Designing an antibody Fv against a GIY-YIG nuclease family protein

The target is a GIY-YIG nuclease family protein from Chryseobacterium.

Target sequence: MCFCYILYSKSLDKYYVGSSCEDLQERLRKHLSNHKGYTSKTKDWIIVYFEEFPDKSSAYKRELQIKSWKSKIKILGLLKNSTG

Starting Fv, with VH and VL each numbered sequentially: VH: EVQLLESGGGLVQPGGSLRLSCAASGFTFNYHVMSWVRQAPGKGLEWVSSILTSVGVAYYADSVKGRFTISRDNSKNTLYLQMNSLRAEDTAVYYCARGKNPYSLLYNPLDVWGQGTTVTVSS VL: QAVLTQPASLSASPGASASLTCTLRSGFSVGDYDIYWYQQKPGSPPQYLLRYYSDSDKQQGSGVPSRFSGSKDASANAGILLISGLQSEDEADYYCMITDGADLVFGGGTKLTVL

This is the structural model for those sequences.
């Protein structure tokens, strides 16, 4: 079981999109302890959305698709209208 | 049909502990965010905690951090709230509520509520 | 921290309209938030009514009559719940809510009395 997930930082008002096949709670912990990546700018990142995938390749393709939008509005639409 | 039923409320002394349960039915429990919201007598609604049930990621109001733990058992479609170090200000009706949109934490109204269970913290 | 303020009470006549305000604390702009509304009748849990962000980005709760609608008053920095054609069953407490990070932030509630 793999995931494409979205993090939100209230202090930055920014979204981060990632993918992982590890437990998402553990993945979040790694983001909050990361001192070099995009998410290292603050410690208030939260998981606000996720989708399940059978393998890493499909989760990663979804990550790239969402990143390609370069659109906060499209991300908000995804969050507001999720049906699973 | 979607139903939520809280239980486990009661009278407890300050410093005590209590575990609330919320039995869920009629929907895919492990796809939804689940929340606890409380209401003190004669007062308004106060968010307590939320959990993304499928992955177990939880968030808390500042007023309960370190004292309350939200959890779930997806095999039983049951949400829990472990309340420790209870204070008089924790006296309230505790509602279990479901986030309308599956998989999402933000922008997610609480569309189904239980009838609540009463917690009284008194000497 | 975001804070929502609602008047404690409001009275209106059957058949009239009631406009319930939900004022966001200075330093936060109502234009940035989805405003959620809930109705609570005595002895019952709250019930989701609607969400309003803009006229093109809003949602009516399931089974909620169209006489309930949302809007915003930017000059007052407030969300608005409009209830038209007031009926006696509309007598209830009304709560606004926003999301603020992972937090759900509720207003203090308004008791609507239909006289």
């Amino acid at each position: 079981m793999c995931f494409c997930y979205i993090l939100y930082s209230k202090s930055l008002d920014k979204y981060y999109v990632g993918s992982s096949c590890e437990d998402l709670q553990e993945r979040l912990r790694k983001h909050l302890s990361n001192h070099k990546g995009y998410t290292s700018k603050t410690k208030d990142w939260i998981i606000v959305y996720f989708e399940e995938f059978p393998d890493k390749s499909s989760a990663y393709k979804r990550e790239l698709q969402i990143k390609s939008w370069k659109s906060k509005i499209k991300i908000l639409g995804l969050l507001k209208n999720s049906t699973g | 049909e979607v139903q939520l039923l809280e239980s486990g409320g009661g009278l407890v002394q300050p410093g005590g502990s209590l575990r609330l349960s919320c039995a869920a039915s009629g929907f895919t429990f492990n796809y939804h965010v689940m929340s606890w919201v409380r209401q003190a007598p004669g007062k308004g609604l106060e968010w307590v905690s939320s959990i993304l049930t499928s992955v177990g990621v939880a968030y808390y109001a500042d007023s309960v951090k370190g004292r309350f733990t939200i959890s779930r058992d997806n095999s039983k479609n049951t949400l829990y709230l472990q309340m420790n170090s209870l204070r008089a200000e924790d006296t309230a009706v505790y509602y279990c509520a479901r986030g309308k949109n599956p998989y999402s934490l933000l922008y997610n109204p609480l569309d189904v509520w239980g009838q609540g269970t009463t917690v009284t913290v008194s000497s | 921290q975001a804070v929502l303020t609602q008047p404690a009470s409001l009275s209106a006549s059957p058949g009239a309209s009631a406009s319930l305000t939900c004022t966001l604390r200075s330093g936060f702009s109502v234009g940035d938030y989805d405003i959620y509304w809930y109705q609570q009748k005595p002895g019952s849990p709250p019930q989701y009514l609607l969400r309003y962000y803009s006229d093109s980005d809003k949602q009516q709760g399931s089974g909620v009559p169209s006489r309930f609608s949302g809007s915003k008053d930017a000059s007052a920095n407030a969300g608005i719940l409009l209830i038209s054609g007031l009926q006696s069953e509309d007598e209830a407490d009304y709560y606004c809510m926003i999301t603020d990070g992972a937090d759900l932030v509720f207003g203090g509630g308004t008791k609507l009395t239909v006289l």

Every structure and effect described here is a computed prediction, not a measurement.

What does VH L52->F do in CDR-H2, where the leucine rests against target I47? Predicted affinity increases, and this mutant becomes the running best. The phenylalanine keeps that contact and also reaches target V48 and F50, so a broad ring probably covers this hydrophobic strand more fully.

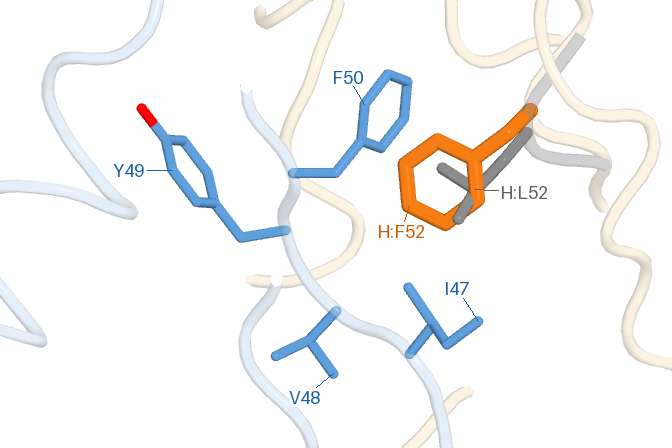
VH L52->F beside target I47, V48, Y49 and F50, with the old side chain gray, the new one orange and target residues blue. These views use one predicted model apiece and draw its polar contacts as dashes; the text follows the consensus of the predictions, so the two can differ.

In CDR-H1, VH Y31 lies against target E52. How does VH Y31->D fare? Predicted binding is essentially unchanged, and tyrosine stays. The aspartate finds no lasting partner and VH V55 loses touch with target L24, which suggests that neither lost contact counts for much here.

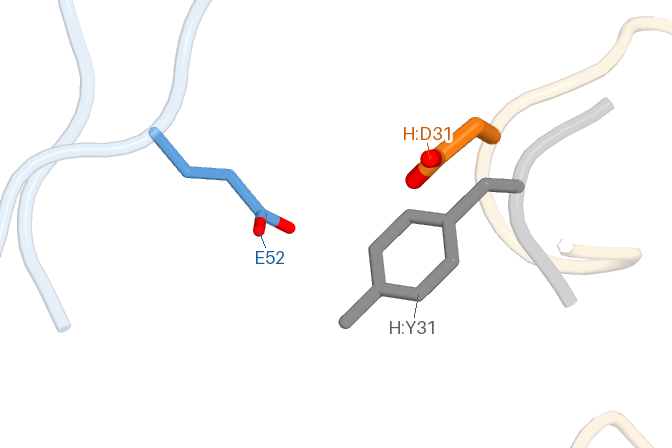
VH Y31->D beside target E52.

Does VH F52->Y matter, adding a hydroxyl to the ring that covers target I47, V48 and F50? It is predicted to be tolerated, without gain, so phenylalanine remains. The tyrosine hydrogen bonds to the backbone of target I47 and V48, but VH Y103 loses its backbone bond to target F50. Gains and losses may cancel, leaving either ring suitable.

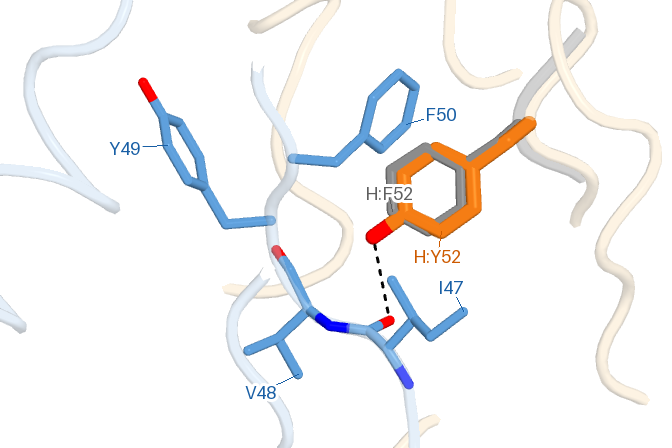
VH F52->Y beside target I47, V48, Y49 and F50.

VH N101, in CDR-H3, hydrogen bonds to the backbone of target K80. What follows from VH N101->G? The modelled interaction gets weaker, and asparagine is kept. Glycine makes no persistent contact, and VH Y31 slips off target E52. The missing bond and a floppier loop are plausible causes.

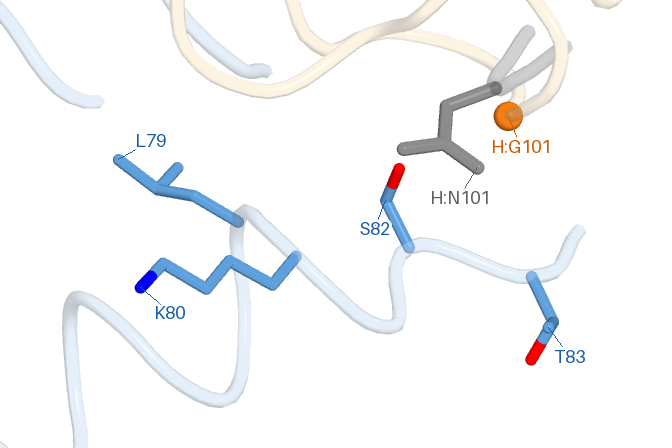
VH N101->G beside target L79, K80, S82 and T83.

What about VL D100->N in CDR-L3, where the aspartate forms a salt bridge with target K10? Predicted affinity holds about level, and the running best stands. Asparagine only grazes the lysine, so this charge pair seems to contribute little.

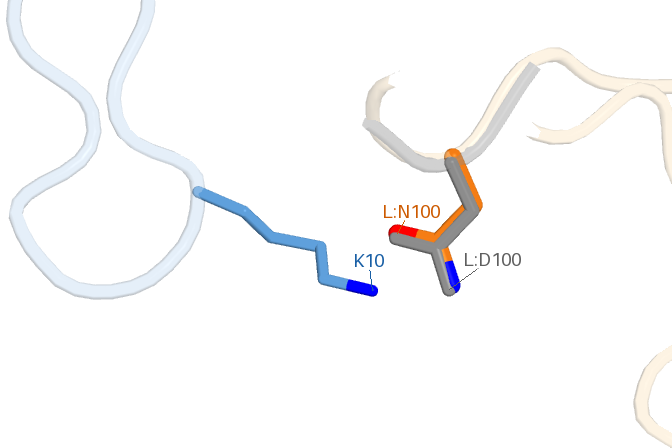
VL D100->N beside target K10.

In CDR-H3, VH Y103 leans on target Y49 and F50 and shares a backbone hydrogen bond with the latter. Which way does VH Y103->L go? It is favored by the calculation and joins the running best. Leucine contacts target Y49 and G84, while the links to F50 disappear. A smaller side chain may settle more easily here, but the contacts alone do not explain the gain.

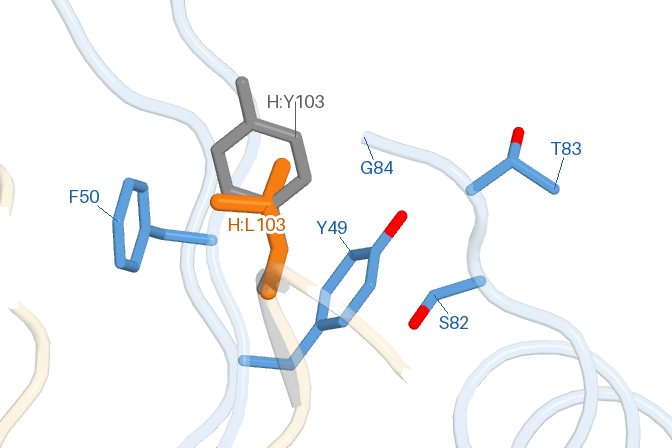
VH Y103->L beside target Y49, F50, S82, T83 and G84.

What comes of VL D34->Y, replacing a CDR-L1 aspartate that makes a salt bridge with target K80? Predicted binding is reduced, so aspartate stays. Tyrosine lies along the lysine and hydrogen bonds to it, while VH L103 loses target G84. Although the positive VL R51 is no longer near that lysine, a neutral ring is apparently a poor substitute for the negative charge.

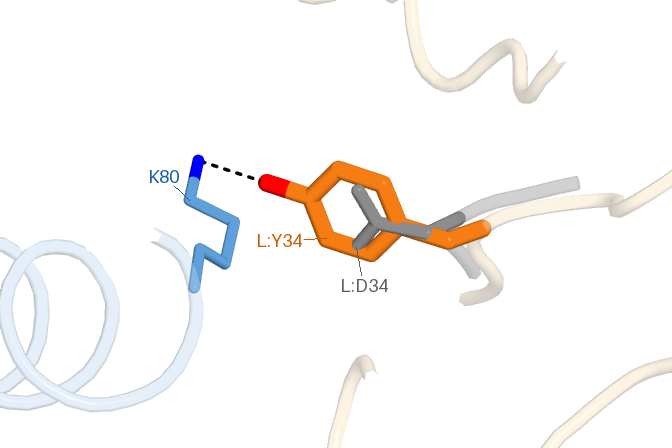
VL D34->Y beside target K80.

VH S104, in CDR-H3, sits against target L79 and hydrogen bonds to its backbone. What would you expect of VH S104->W? Predicted affinity decreases sharply, and the mutant is dropped. No reliable pose emerges, so there are no new contacts to interpret. One inference is that this spot beside the target helix suits a small, neutral hydrogen bond donor.

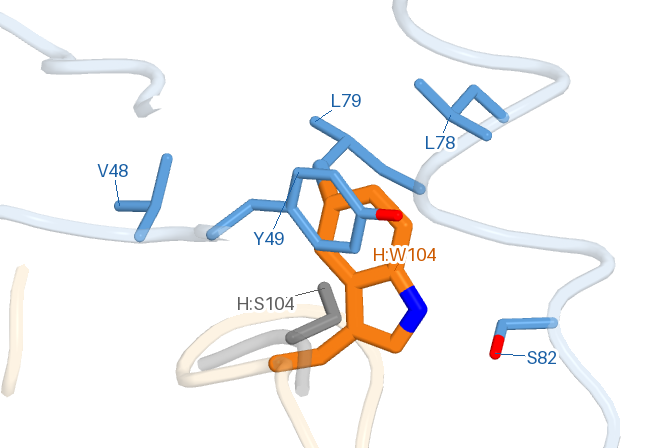
VH S104->W beside target V48, Y49, L78, L79 and S82.

How does VH Y59->W play out in CDR-H2, where the tyrosine touches target I46 and hydrogen bonds to the backbone of I47? The calculation disfavors it, and tyrosine is retained. Tryptophan holds no consistent contact, probably because its larger ring cannot put a donor where the hydroxyl sits.

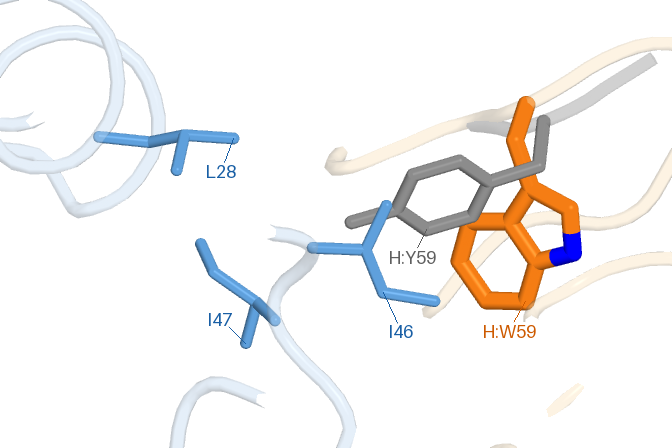
VH Y59->W beside target L28, I46 and I47.

Also in CDR-H2, VH S54 just brushes target F50 and E52. What is the effect of VH S54->R? The modelled interaction gets stronger, and the mutation is carried forward. Arginine lies against target F50 and forms a salt bridge with E52. Its length likely lets it serve both, offering a hydrocarbon stem to the ring and a positive tip to the acid.

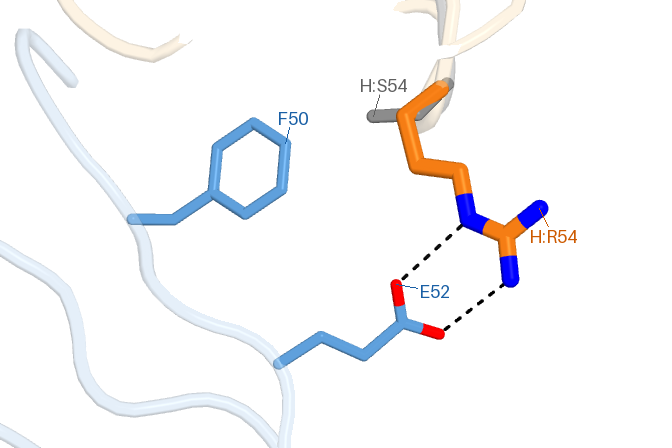
VH S54->R beside target F50 and E52.

And VL G101->V, at a CDR-L3 glycine that only skims target Y8, K10 and I46? It is predicted to be damaging, so glycine stays. Valine presses on all three, but VH L106 loses target Y8 and VL D100 no longer nestles against target K10. The added bulk may simply displace its neighbors from useful positions.

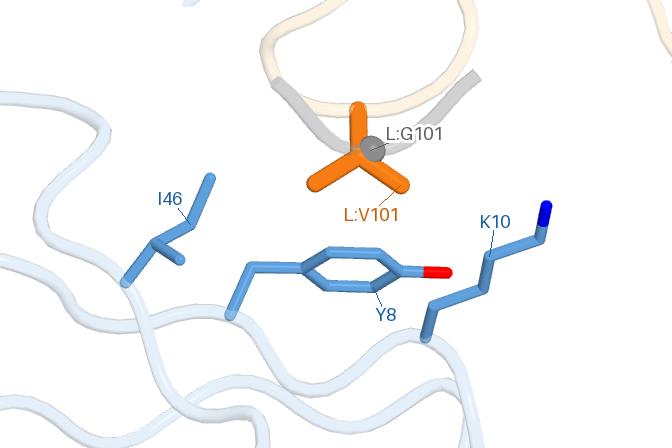
VL G101->V beside target Y8, K10 and I46.

VL Y53, in CDR-L2, has only glancing contact with target K80. What does VL Y53->F change? Predicted binding is about the same, and the mutation is not taken up. Phenylalanine is equally peripheral, so the hydroxyl appears dispensable. Elsewhere, VH G56 loses its hydrogen bond to target Q25 at no evident cost.

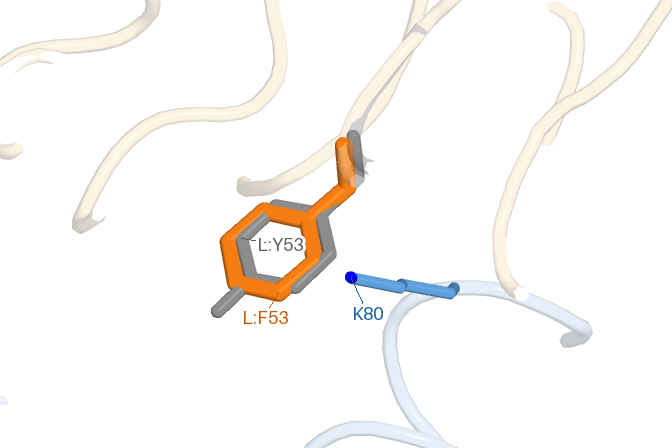
VL Y53->F beside target K80.

What happens with VH G56->S in CDR-H2, where the glycine backbone makes that bond to target Q25? Predicted binding is greatly reduced, and glycine remains. Serine preserves the bond, yet VH V57 and VH Y59 lose their contacts with target I47, and VH Y31 its hydrogen bond to target E52. New contacts from VH T53 and VH P102 do not compensate. Glycine may permit a loop shape that serine strains.

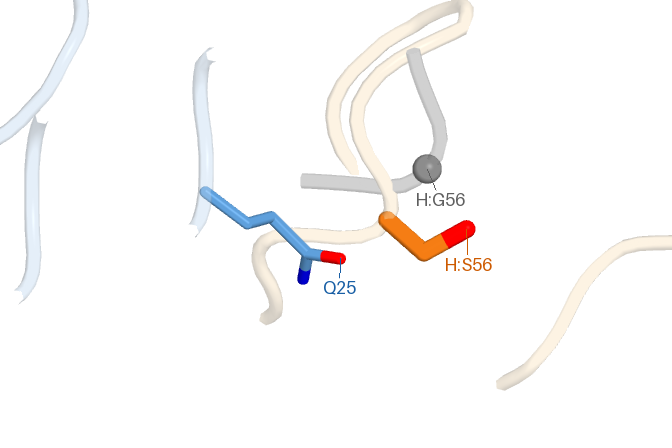
VH G56->S beside target Q25.

In CDR-H3, VH L105 rests on target V48 and pairs with it backbone to backbone. Where does VH L105->W lead? Predicted affinity decreases, so leucine is kept. Tryptophan retains both interactions, and some new ones appear elsewhere, but VH L103 leaves target Y49 and VH S104 sits less snugly on target L79. The large ring probably nudges the loop out of place.

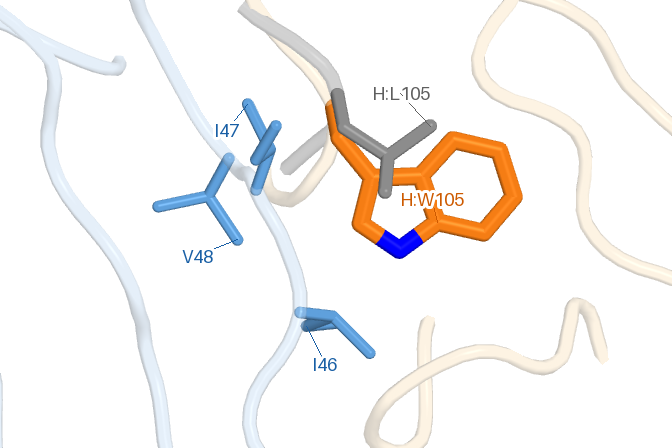
VH L105->W beside target I46, I47 and V48.

How does the design respond to VH R54->G, given the arginine's contact with target F50 and salt bridge with E52? The modelled interaction gets much weaker, and arginine stays. Glycine has no stable contact, VH V55 loses target F3 and F50, and VH Y31 loses target E52, although CDR-H3 gains some hydrogen bonds. Arginine seems both to grip the target and to steady its own loop.

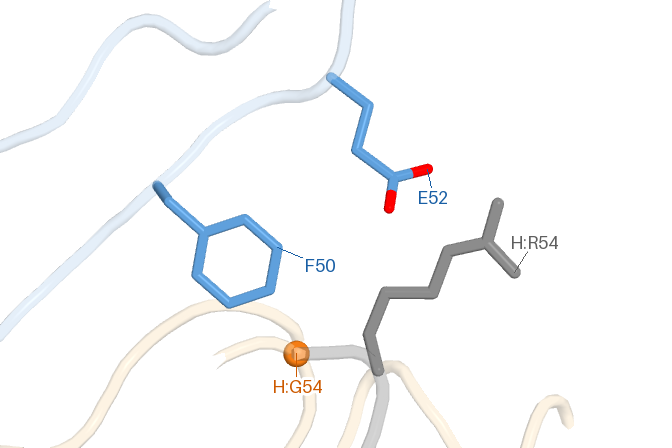
VH R54->G beside target F50 and E52.

Back at the serine that touches target L79 and bonds to its backbone, what does VH S104->H bring? It is disfavored by the calculation and set aside. Histidine contacts target Y49, L79 and S82 and hydrogen bonds to the backbone of L78 and L79, while VH P102 loses target T83. These richer contacts do not account for the decline, though making room for a ring may carry a cost.

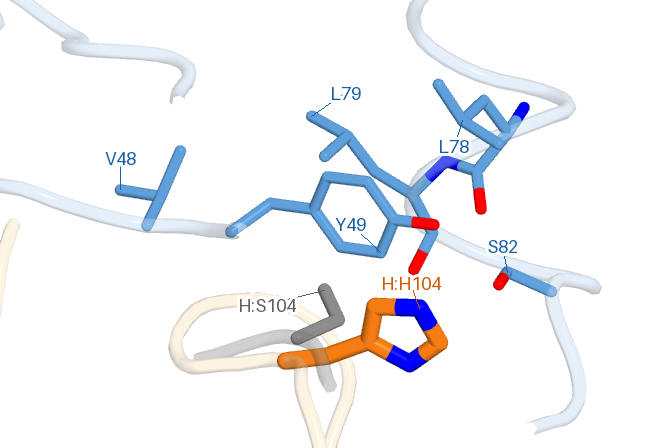
VH S104->H beside target V48, Y49, L78, L79 and S82.

What if that same serine beside target L79 becomes an acid, in VH S104->D? The mutation is predicted to be severely damaging, and serine stays. The complex cannot be placed with confidence. Aspartate cannot donate a side-chain hydrogen bond, and its charge would plausibly be repelled by backbone carbonyls at the end of the target helix.

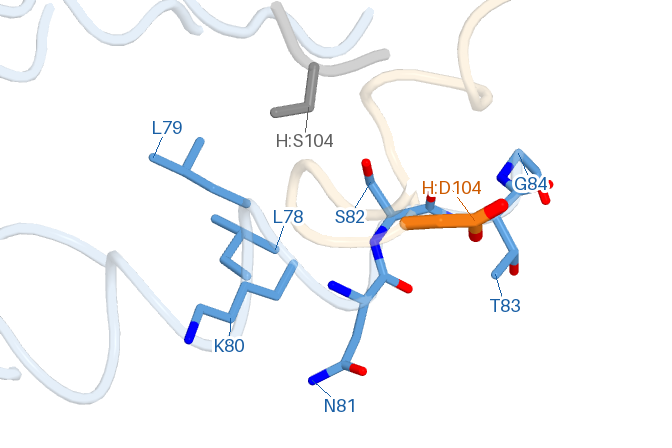
VH S104->D laid onto the running best's pose, beside target L78 through G84.

The overall best carries VH L52->F + VH S54->R + VH Y103->L. Its modelled interface is confident, and its predicted binding is greatly improved over the start.

Final design: VH: EVQLLESGGGLVQPGGSLRLSCAASGFTFNYHVMSWVRQAPGKGLEWVSSIFTRVGVAYYADSVKGRFTISRDNSKNTLYLQMNSLRAEDTAVYYCARGKNPLSLLYNPLDVWGQGTTVTVSS VL: QAVLTQPASLSASPGASASLTCTLRSGFSVGDYDIYWYQQKPGSPPQYLLRYYSDSDKQQGSGVPSRFSGSKDASANAGILLISGLQSEDEADYYCMITDGADLVFGGGTKLTVL

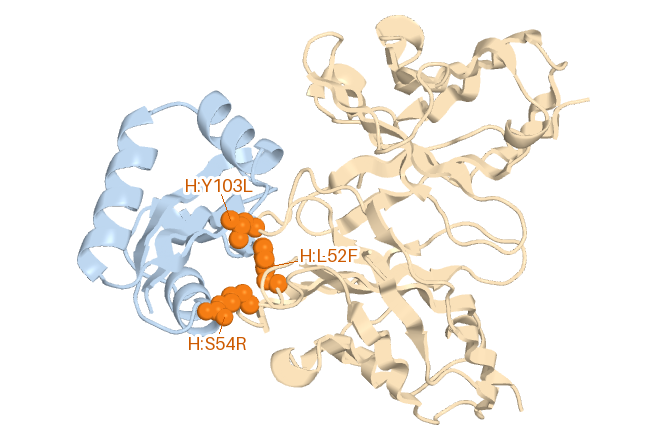
The whole final complex, with the target pale blue, the binder pale orange and side chains that differ from the start as orange spheres.

So what does this target want from a binder? Along the target strand from I46 to E52, the predictions favor an aromatic ring at VH 52, an arginine at VH 54 that reaches target F50 and E52, and a tyrosine at VH 59 that bonds to the backbone. In CDR-H3 they prefer leucine to the aromatics tried at VH 103 and VH 105. Around target L79 and K80, they favor asparagine at VH 101, a small neutral serine at VH 104 and a negative charge at VL 34. VH V55, VH V57, VH L106, VH Y107 and VL D57 also line the interface, though no mutant tests them.

The calculation is fairly indifferent to the swaps at VH 31, VL 53 and VL 100. It argues against replacing the glycines at VH 56 and VL 101, against glycine at VH 54 or VH 101, against tryptophan at VH 59 or VH 105, and against bulk or negative charge at VH 104.